Mutating a nanobody against a phage tail assembly protein

The target is a phage tail assembly protein from Neisseriaceae, and the sequence shown may be one domain of it. Proteins of this kind help build the tails of bacterial viruses. The binder is a nanobody, a single antibody domain that meets its target mainly through three loops, CDR1, CDR2 and CDR3.

Target sequence: MAQNEAQKLQENLGVNKVIELFCPVVLADGTRLESVTMRRAKVGDLRAVSHFEGEAAQEIAMLARLCRLVPEDLEDLDLCDYRQLQEFFRTCTEPPVAAGR

Starting nanobody: QVQLQESGGGLVQAGGSLRLSCAASEHSDSTSTVGWFRQAPGKEREFVAAIGVSLGTTYYADSVKGRFTISRDNAKRTQYLQMSSLKPEDTAVYYCAASELPLDEFGVEDFDYWGQGTQVTVSS

This is the structural model for those sequences.
């Protein structure tokens, strides 16, 4: 019960976002993925992906981390769903109060 | 679709500086990479610089490294090219470009949207 109320508050403050996929995918382990929950990026996340070469590889790795997936899982996403993840990540460079407005 | 408009071109003496700007004219923005190309008379359009929208990774042609700096204000959907230590060889029409994909290589065919271009002339 407290967890549901905390999740709703976090979502309202822009801390986490549940993203419904337009094109669900089946992961390597056979799990059907119909939505993802993304957390906001932190400085440690930037450091963790810095060893990938180039914007595309670093971005895919970053988005995967924020969804608690591996980069290979995102490579099967439809671009329209990938774009939803990009949009949320791009709000992470703004303060949560500004992003919630 | 995205419409791009360059500004800041003009005539400048060798060794001088100039700042180009490029603004997108619509709110819907699926852009992942933005950049600048240039075309001198009688030559093919060539890559100058690019920046990734999500992470801000910058890329430069060898001929401009150390002299030009690309930047972007994502909130304004505006990219800038700060040009310093200009040479007569930098004389060209400069084009703003945008791609929907995050790019690590920069051919003309990789960019989806283009500005009309702004003339930069560097005199001796």

Residues are numbered sequentially along each chain, so the nanobody numbers follow no antibody scheme.

The site is mostly helical. One stretch runs from target Glu55 to Met62, with Gly54 in the loop just before it. A second runs from target Leu79 to Arg90, and target Leu46 and Val49 add a nonpolar patch. The surface is mixed: acids at Glu55, Glu59 and Glu87, bases at Arg83 and Arg90, and nonpolar or small side chains between them.

In the starting pose, CDR2 lies along target Glu55, Glu59 and Phe89, CDR1 reaches Arg90, and CDR3 touches Gly54, Glu55 and Ala56. Every structure and every outcome here is computed; nothing has been measured in a laboratory. Each variant is compared with the template, the best design so far.

1. Q: What does S54F do in CDR2? Binder Ser54 hydrogen-bonds through its backbone to target Glu55 and through its side chain to Glu59 and Arg90, and it also rests against Glu59 and Phe89.
A: The variant is predicted to bind more weakly, so the starting design remains the template. The model does not settle on a placement for Phe54, so its new contacts cannot be read. One plausible cost is that phenylalanine cannot replace the hydrogen bonds of the serine side chain.

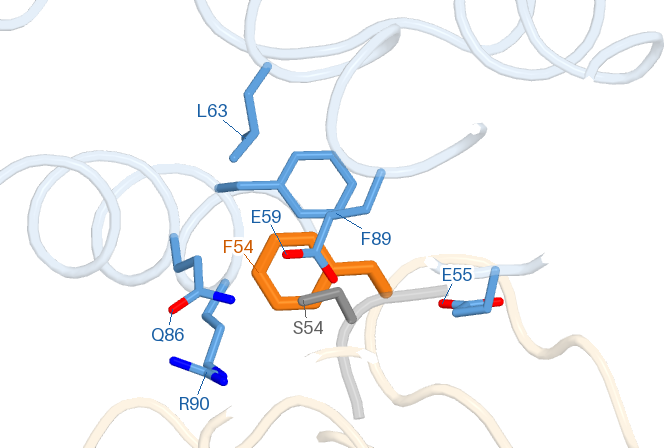
S54F beside target Glu55, Glu59, Gln86, Phe89 and Arg90, with the old side chain in gray, the new one in orange and the target's residues in blue. The close-ups each come from a single predicted structure, whose polar contacts are dashed; the text counts only contacts that most of the models share.

2. Q: How does the pair S54I + L55F compare? Binder Ser54 has the contacts just described. Its neighbor Leu55 makes a backbone hydrogen bond to target Glu55 and lies against Glu55, Gln58, Glu59 and Phe89.
A: Predicted affinity stays about level, and the template is unchanged. Ile54 keeps the backbone bond to Glu55 and touches Phe89, but the side-chain bonds to Glu59 and Arg90 are gone. Phe55 reaches Val49 while losing Phe89. Elsewhere, binder Pro102 gains Glu55 and Glu59, and Val53 loses Arg90. Extra nonpolar contact may be offsetting the lost polar bonds.

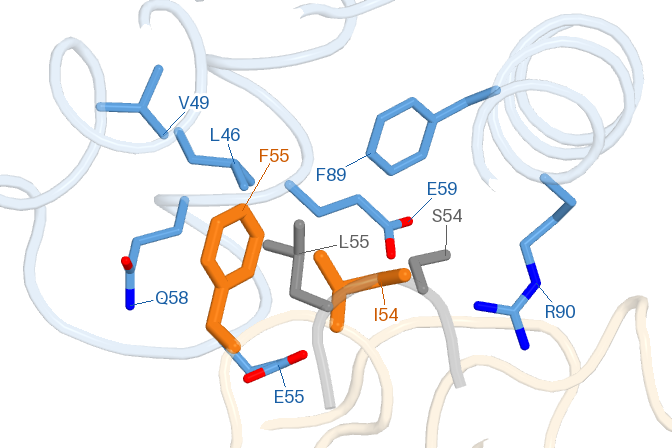
S54I and L55F near target Val49, Glu55, Gln58, Glu59, Phe89 and Arg90.

3. Q: What follows from S54Q + P102Y, one mutation in CDR2 and one in CDR3? Binder Ser54 still holds Glu55, Glu59 and Arg90 on the target, while Pro102 sits against target Ala56.
A: This variant is less likely to bind, by the model, and the template stays as it was. Neither new side chain gets a dependable position, so the contacts offer no explanation. Both replacements are larger than the originals, and crowding is a fair guess, but the pair cannot show which mutation matters.

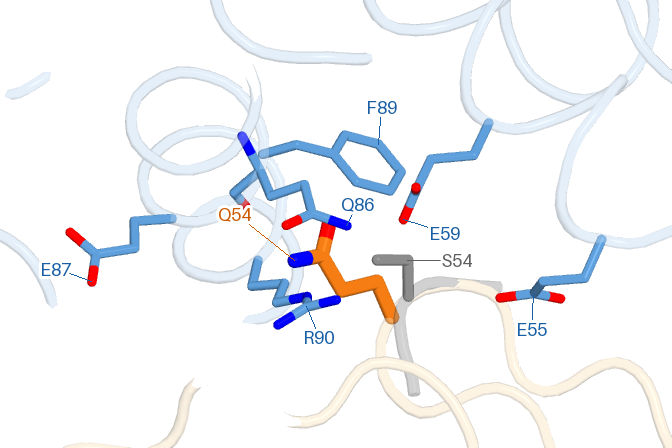
S54Q laid onto the earlier design's pose, near target Glu55, Glu59, Gln86, Phe89 and Arg90.

4. Q: And L55F by itself? In the template, binder Leu55 lies against target Glu55, Gln58, Glu59 and Phe89, and its backbone bonds to Glu55.
A: Predicted affinity rises, and L55F is carried forward into a new template. Phe55 keeps every one of those contacts and adds target Val49 and Met62. Binder Val53 gains a backbone hydrogen bond to Glu55, and Pro102 now also meets Glu55 and Glu59. The likely reason is size: the larger aromatic side chain covers more of the nonpolar surface.

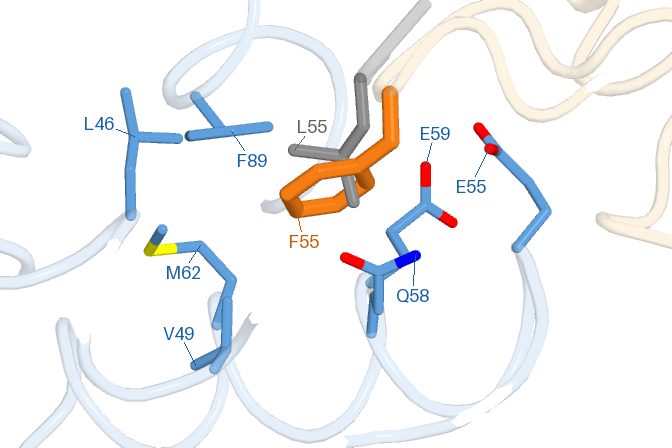
L55F among target Leu46, Val49, Glu55, Gln58, Glu59, Met62 and Phe89.

5. Q: What happens with G52K + Y59N, both in CDR2? Binder Gly52 only grazes target Glu55, and the side chain of Tyr59 hydrogen-bonds to the backbone of that same residue.
A: The variant is predicted to bind far more weakly, and the template holds. Neither Lys52 nor Asn59 is placed with confidence. A lysine might be expected to suit a nearby glutamate, yet any such attraction does not rescue the pair. A long side chain where glycine had none may be hard to fit, though the loss of Tyr59 could matter as much.

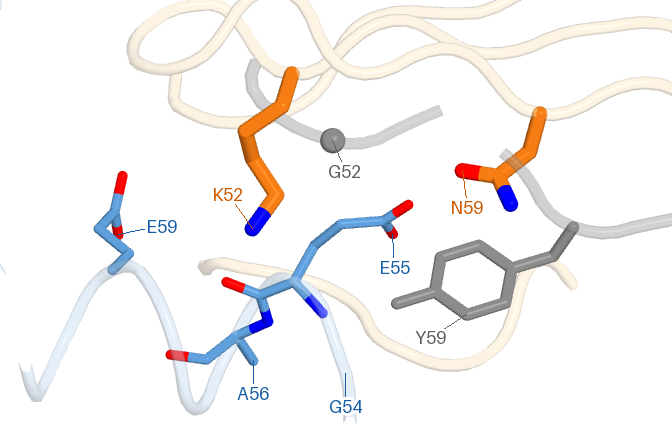
G52K and Y59N near target Gly54, Glu55, Ala56 and Glu59.

6. Q: What does P102Y do alone in CDR3? In the current template, binder Pro102 touches target Glu55, Ala56, Glu59 and Tyr82.
A: By the model, this variant is much less likely to bind, and the template does not change. Tyr102 has no reliable pose, so there are no new contacts to describe. Tyrosine is considerably bulkier than proline, and the likeliest reading is that this close-fitting spot has no room for it.

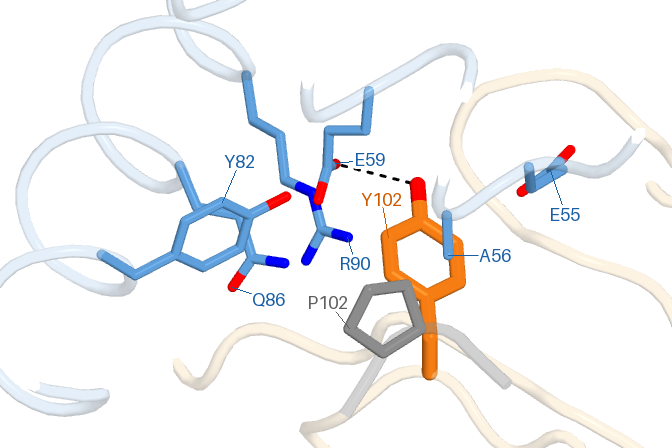
P102Y near target Glu55, Ala56, Glu59, Tyr82, Gln86 and Arg90.

7. Q: Does the side chain at position 31 matter, as tested by T31V in CDR1? Binder Thr31 makes a backbone hydrogen bond to target Arg90.
A: Predicted affinity is essentially unchanged, and the template keeps its threonine. Val31 makes the same backbone bond to Arg90. That fits the chemistry: the contact belongs to the backbone, so exchanging one modest side chain for another can leave it intact.

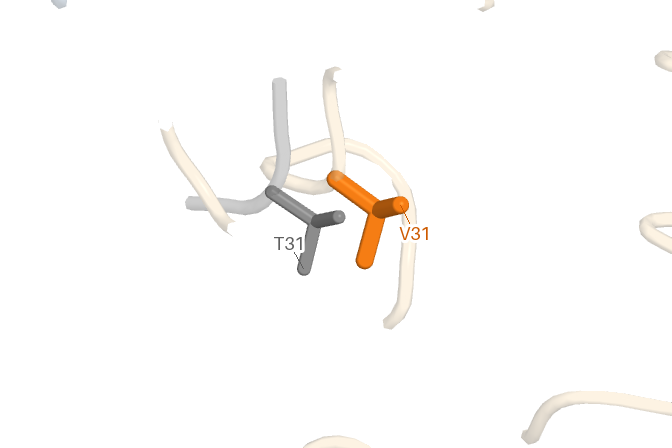
T31V in CDR1, with no target residue close enough to be drawn.

8. Q: How does L103V behave in CDR3? Binder Leu103 comes near target Glu55 without making a firm contact.
A: The model sees no real difference in binding, and the template stays. Val103 has no lasting contact with the target, and neighboring Pro102 loses its touch on Glu59. Both side chains are nonpolar, and the position contributes little directly, which probably explains the flat result.

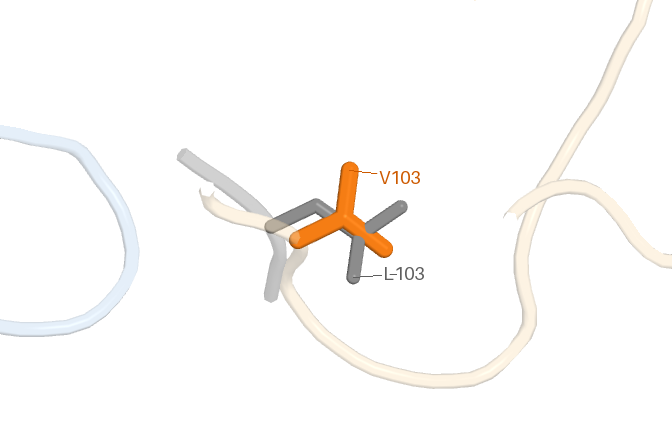
L103V in CDR3, with no target residue close enough to be drawn.

9. Q: What is the result of T31I + P102Y? Binder Thr31 bonds to target Arg90 through its backbone, and Pro102 contacts Glu55, Ala56, Glu59 and Tyr82.
A: Predicted affinity falls sharply, and the template is kept. Both new residues lack a trustworthy placement. P102Y alone gave a similarly large drop, so the bulky tyrosine is enough to account for this one; whether T31I adds any harm cannot be told.

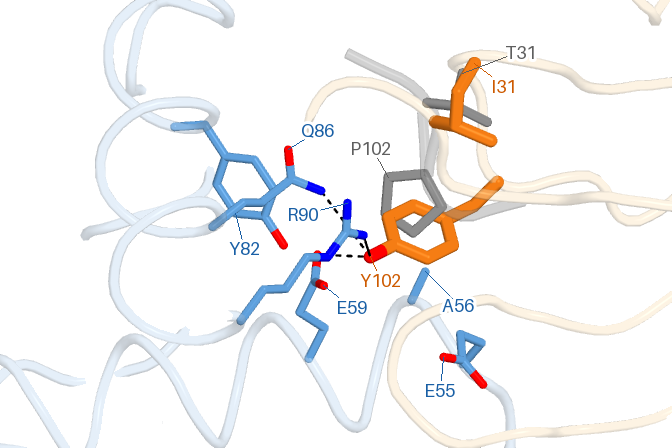
P102Y and T31I, with target Glu55, Ala56, Glu59, Tyr82, Gln86 and Arg90.

10. Q: What does L101Y change in CDR3? Binder Leu101 rests against target Leu79.
A: The variant is predicted to bind about as well as the template, which is retained. Tyr101 still covers Leu79 and adds a hydrogen bond to target Arg83, while binder Phe55 picks up Leu46. These gains look favorable on paper, but the contacts do not explain why they bring no predicted benefit.

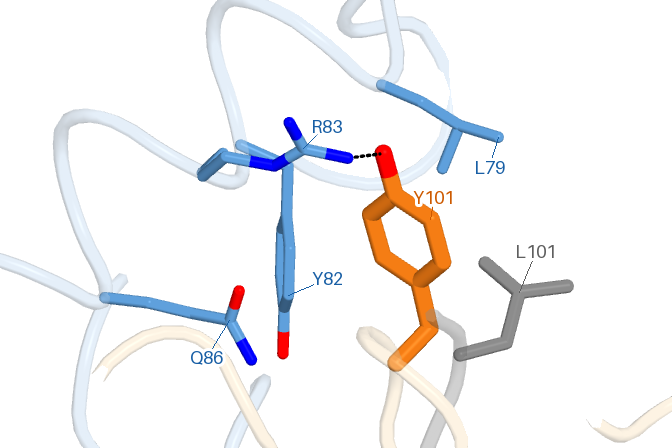
L101Y beside target Leu79, Tyr82, Arg83 and Gln86.

11. Q: What about S54F + D104F, now that position 55 is phenylalanine? Binder Ser54 has its backbone bond to target Glu55 and side-chain bonds to Glu59 and Arg90. The side chain of Asp104, in CDR3, hydrogen-bonds to the backbone of Glu55.
A: This variant is more likely to bind, by the model, and both mutations enter the template. Phe54 keeps the backbone bond and lies against Glu59, Phe89 and Arg90; Phe104 covers target Ala56 and Ile60. Binder Asp29 gains a backbone bond to Arg90, Ser32 trades Gln86 for Glu59, and Phe55 reaches Leu46, while Val53 loses its contacts with Glu55 and Arg90. Added aromatic contact probably outweighs the lost polar bonds. S54F alone did poorly on the starting design, so its value seems to depend on its surroundings, and the two mutations cannot be credited separately.

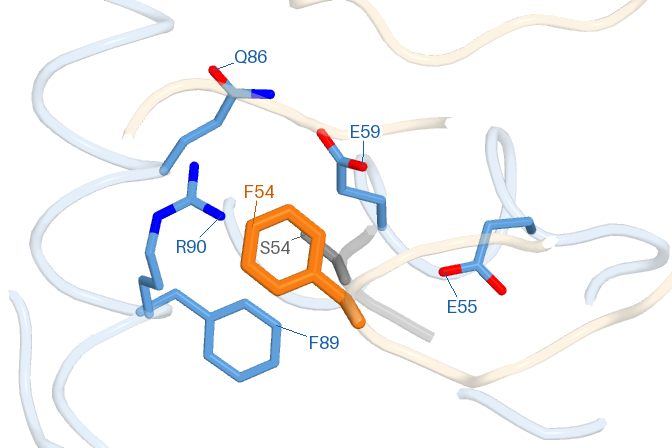
S54F with target Glu55, Glu59, Gln86, Phe89 and Arg90.

12. Q: How does E100W + L103I fare in CDR3? Binder Glu100 forms a salt bridge with target Arg83, lies against it, and bonds through its backbone to Gln86. Leu103 makes only slight contact with Ala56.
A: Predicted affinity hardly moves, so the template is not replaced. Trp100 keeps the backbone bond and covers both Leu79 and Arg83, but the salt bridge is lost. Ile103 is as marginal as leucine was. Phe54 gains Gln86 and Phe104 loses Ile60. Broader aromatic contact may roughly balance the lost charge pairing.

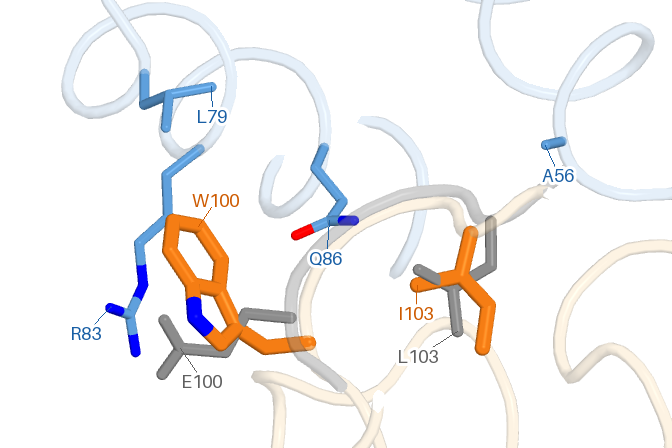
E100W and L103I near target Ala56, Leu79, Arg83 and Gln86.

13. Q: What if E100W is paired with L101K instead? Binder Glu100 has the same salt bridge and backbone bond as before, and Leu101 covers target Leu79.
A: The variant is predicted to bind more tightly, and both mutations are carried forward. Trp100 again touches Leu79 and Arg83 and keeps its backbone bond to Gln86. Lys101 has no lasting contact with the target. Tryptophan may take over the cover of Leu79 that leucine gave, but the contacts do not show why this pair does better than the previous one, and neither mutation has been tested alone.

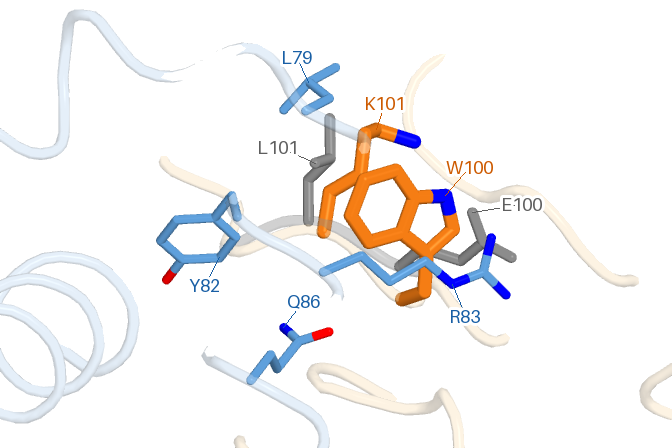
E100W and L101K near target Leu79, Tyr82, Arg83 and Gln86.

14. Q: What does G52T + F54M do to CDR2? Binder Gly52 skims target Glu55. Phe54 bonds to Glu55 through its backbone and lies against Glu59, Gln86, Phe89 and Arg90.
A: Predicted affinity drops a long way, and the template is untouched. No clear position emerges for Thr52 or Met54. Methionine is nonpolar but lacks an aromatic ring, and threonine adds bulk where glycine had none; either could contribute, and this pair does not separate them.

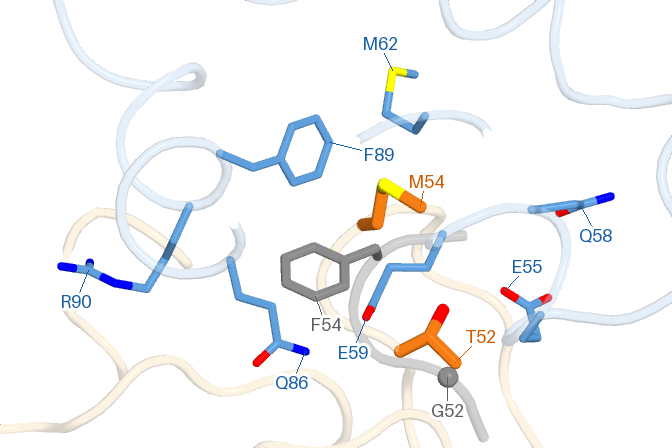
G52T and F54M near target Glu55, Gln58, Glu59, Met62, Gln86, Phe89 and Arg90.

15. Q: What happens with F54T alone? Binder Phe54 has the contacts listed in the previous variant.
A: The model predicts weaker binding, and phenylalanine stays in the template. Thr54 keeps the backbone bond to target Glu55 and still touches Phe89, but contact with Glu59, Gln86 and Arg90 is lost. Binder Phe55 also lets go of Phe89. The smaller, nonaromatic side chain probably covers too little of the surface.

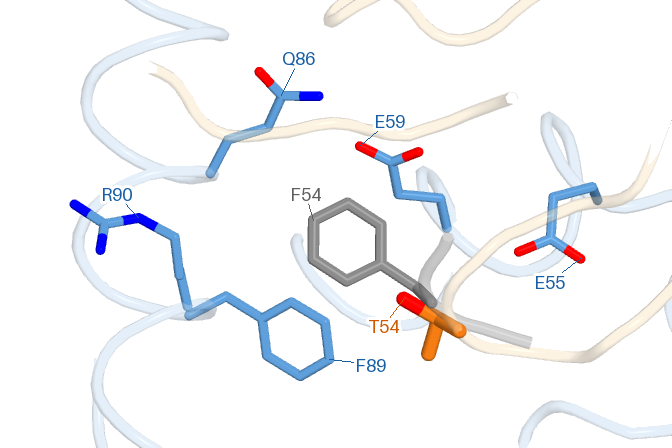
F54T near target Glu55, Glu59, Gln86, Phe89 and Arg90.

16. Q: How does L103I + F104M compare in CDR3? Binder Leu103 has a faint contact with target Ala56, and Phe104 lies against Ala56 and Ile60.
A: This variant is less likely to bind, by the model, and the template remains. Met104 keeps Ala56 but loses Ile60, Ile103 is still marginal, and binder Thr31 loses its backbone bond to Arg90. Losing the aromatic ring at 104 is a reasonable suspect, although the pair leaves that unproven.

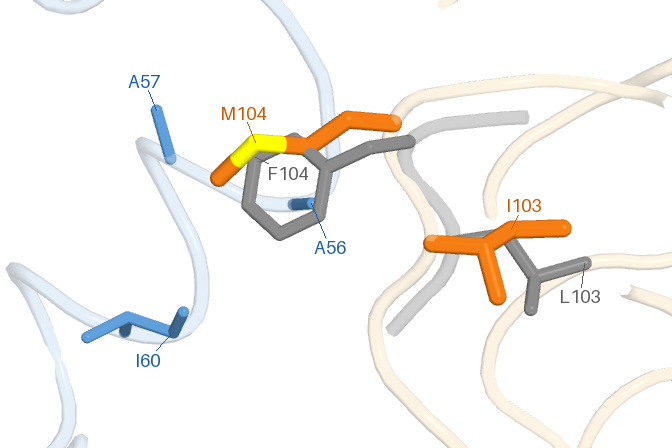
L103I and F104M near target Ala56, Ala57 and Ile60.

17. Q: What does D29G + S30D do in CDR1? Binder Asp29 bonds through its backbone to target Arg90 and rests against it. Ser30 lies at the edge of Arg83, Glu87 and Arg90.
A: Predicted affinity comes out about even, and the template is kept. Gly29 loses the backbone bond and only brushes Arg90, while Asp30 stays on the fringe of the same three residues. The pair moves a negative charge one position along without removing it, which may be why little changes.

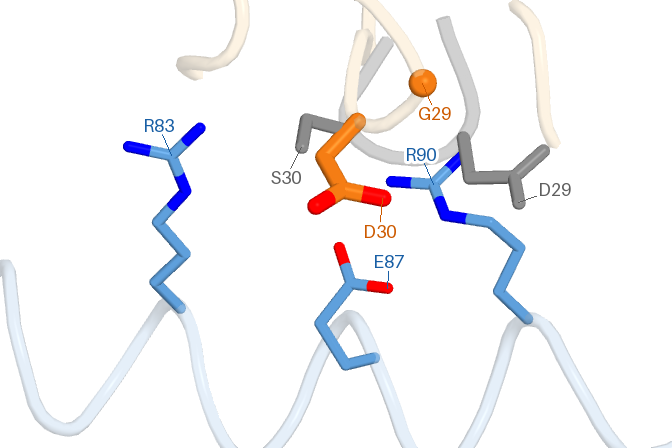
D29G and S30D near target Arg83, Glu87 and Arg90.

18. Q: And G52K + F104L, joining CDR2 and CDR3? Binder Gly52 has only a light contact with target Glu55, and Phe104 covers Ala56 and Ile60.
A: The variant is predicted to bind much more weakly, so the template stands. Neither Lys52 nor Leu104 is placed reliably. Crowding by lysine and loss of the aromatic ring are both possible causes, and they cannot be told apart here.

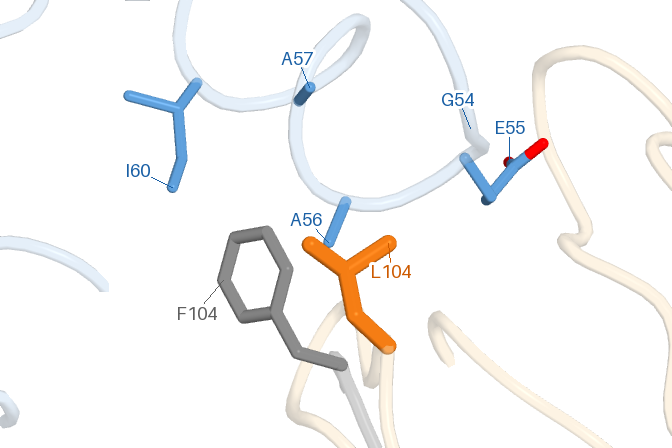
F104L laid onto the earlier design's pose, near target Gly54, Glu55, Ala56, Ala57 and Ile60.

The best design is therefore the template from the E100W + L101K variant. It carries S54F, L55F, E100W, L101K and D104F, and it is predicted to bind far more tightly than the starting nanobody. Confidence in its modelled interface is moderate.

Final nanobody: QVQLQESGGGLVQAGGSLRLSCAASEHSDSTSTVGWFRQAPGKEREFVAAIGVFFGTTYYADSVKGRFTISRDNAKRTQYLQMSSLKPEDTAVYYCAASWKPLFEFGVEDFDYWGQGTQVTVSS

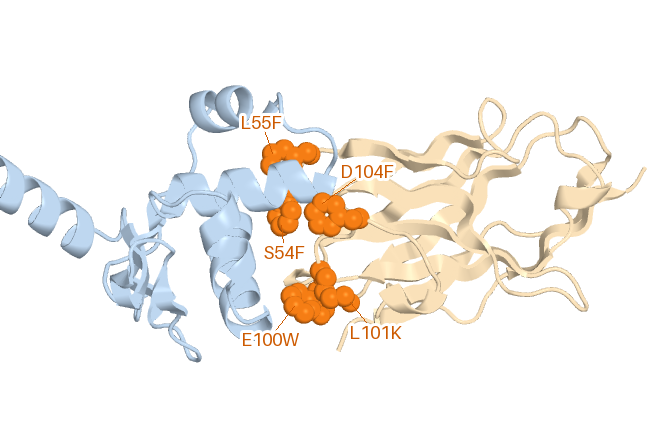
The whole final complex, with the target in pale blue, the nanobody in pale orange and the side chains that differ from the start as orange spheres.

What does this target want from a binder? The predictions favor a broad aromatic surface laid over the helices, held in place by hydrogen bonds around target Glu55 and Arg90.

The clearest lesson is at binder position 55, where phenylalanine alone improves on leucine; in the final pose it spans target Leu46, Val49, Met62 and Phe89. Position 54 depends on context. Phenylalanine there is unfavorable on the starting design, but once the surrounding mutations are in place it is preferred to threonine.

At position 104, phenylalanine arrives in a favorable pair and covers target Ala56 and Ile60. Both variants that replace it lose predicted affinity, but each carries a second mutation, so the preference is likely, not settled. Tryptophan at 100 with lysine at 101 is best treated as a unit, since tryptophan paired with L103I brings no gain.

Position 102 calls for a compact residue: keep proline and avoid tyrosine. Glycine at 52 also looks worth keeping, since every variant that replaces it falls far, though always alongside another mutation. Tyr59 deserves the same caution, having been changed only once and in a pair.

Other positions are more forgiving. Valine is tolerated at 31 and at 103, where the side chains do little direct work. The predictions favor spending changes on nonpolar, aromatic cover, and avoiding added bulk at the tight spots.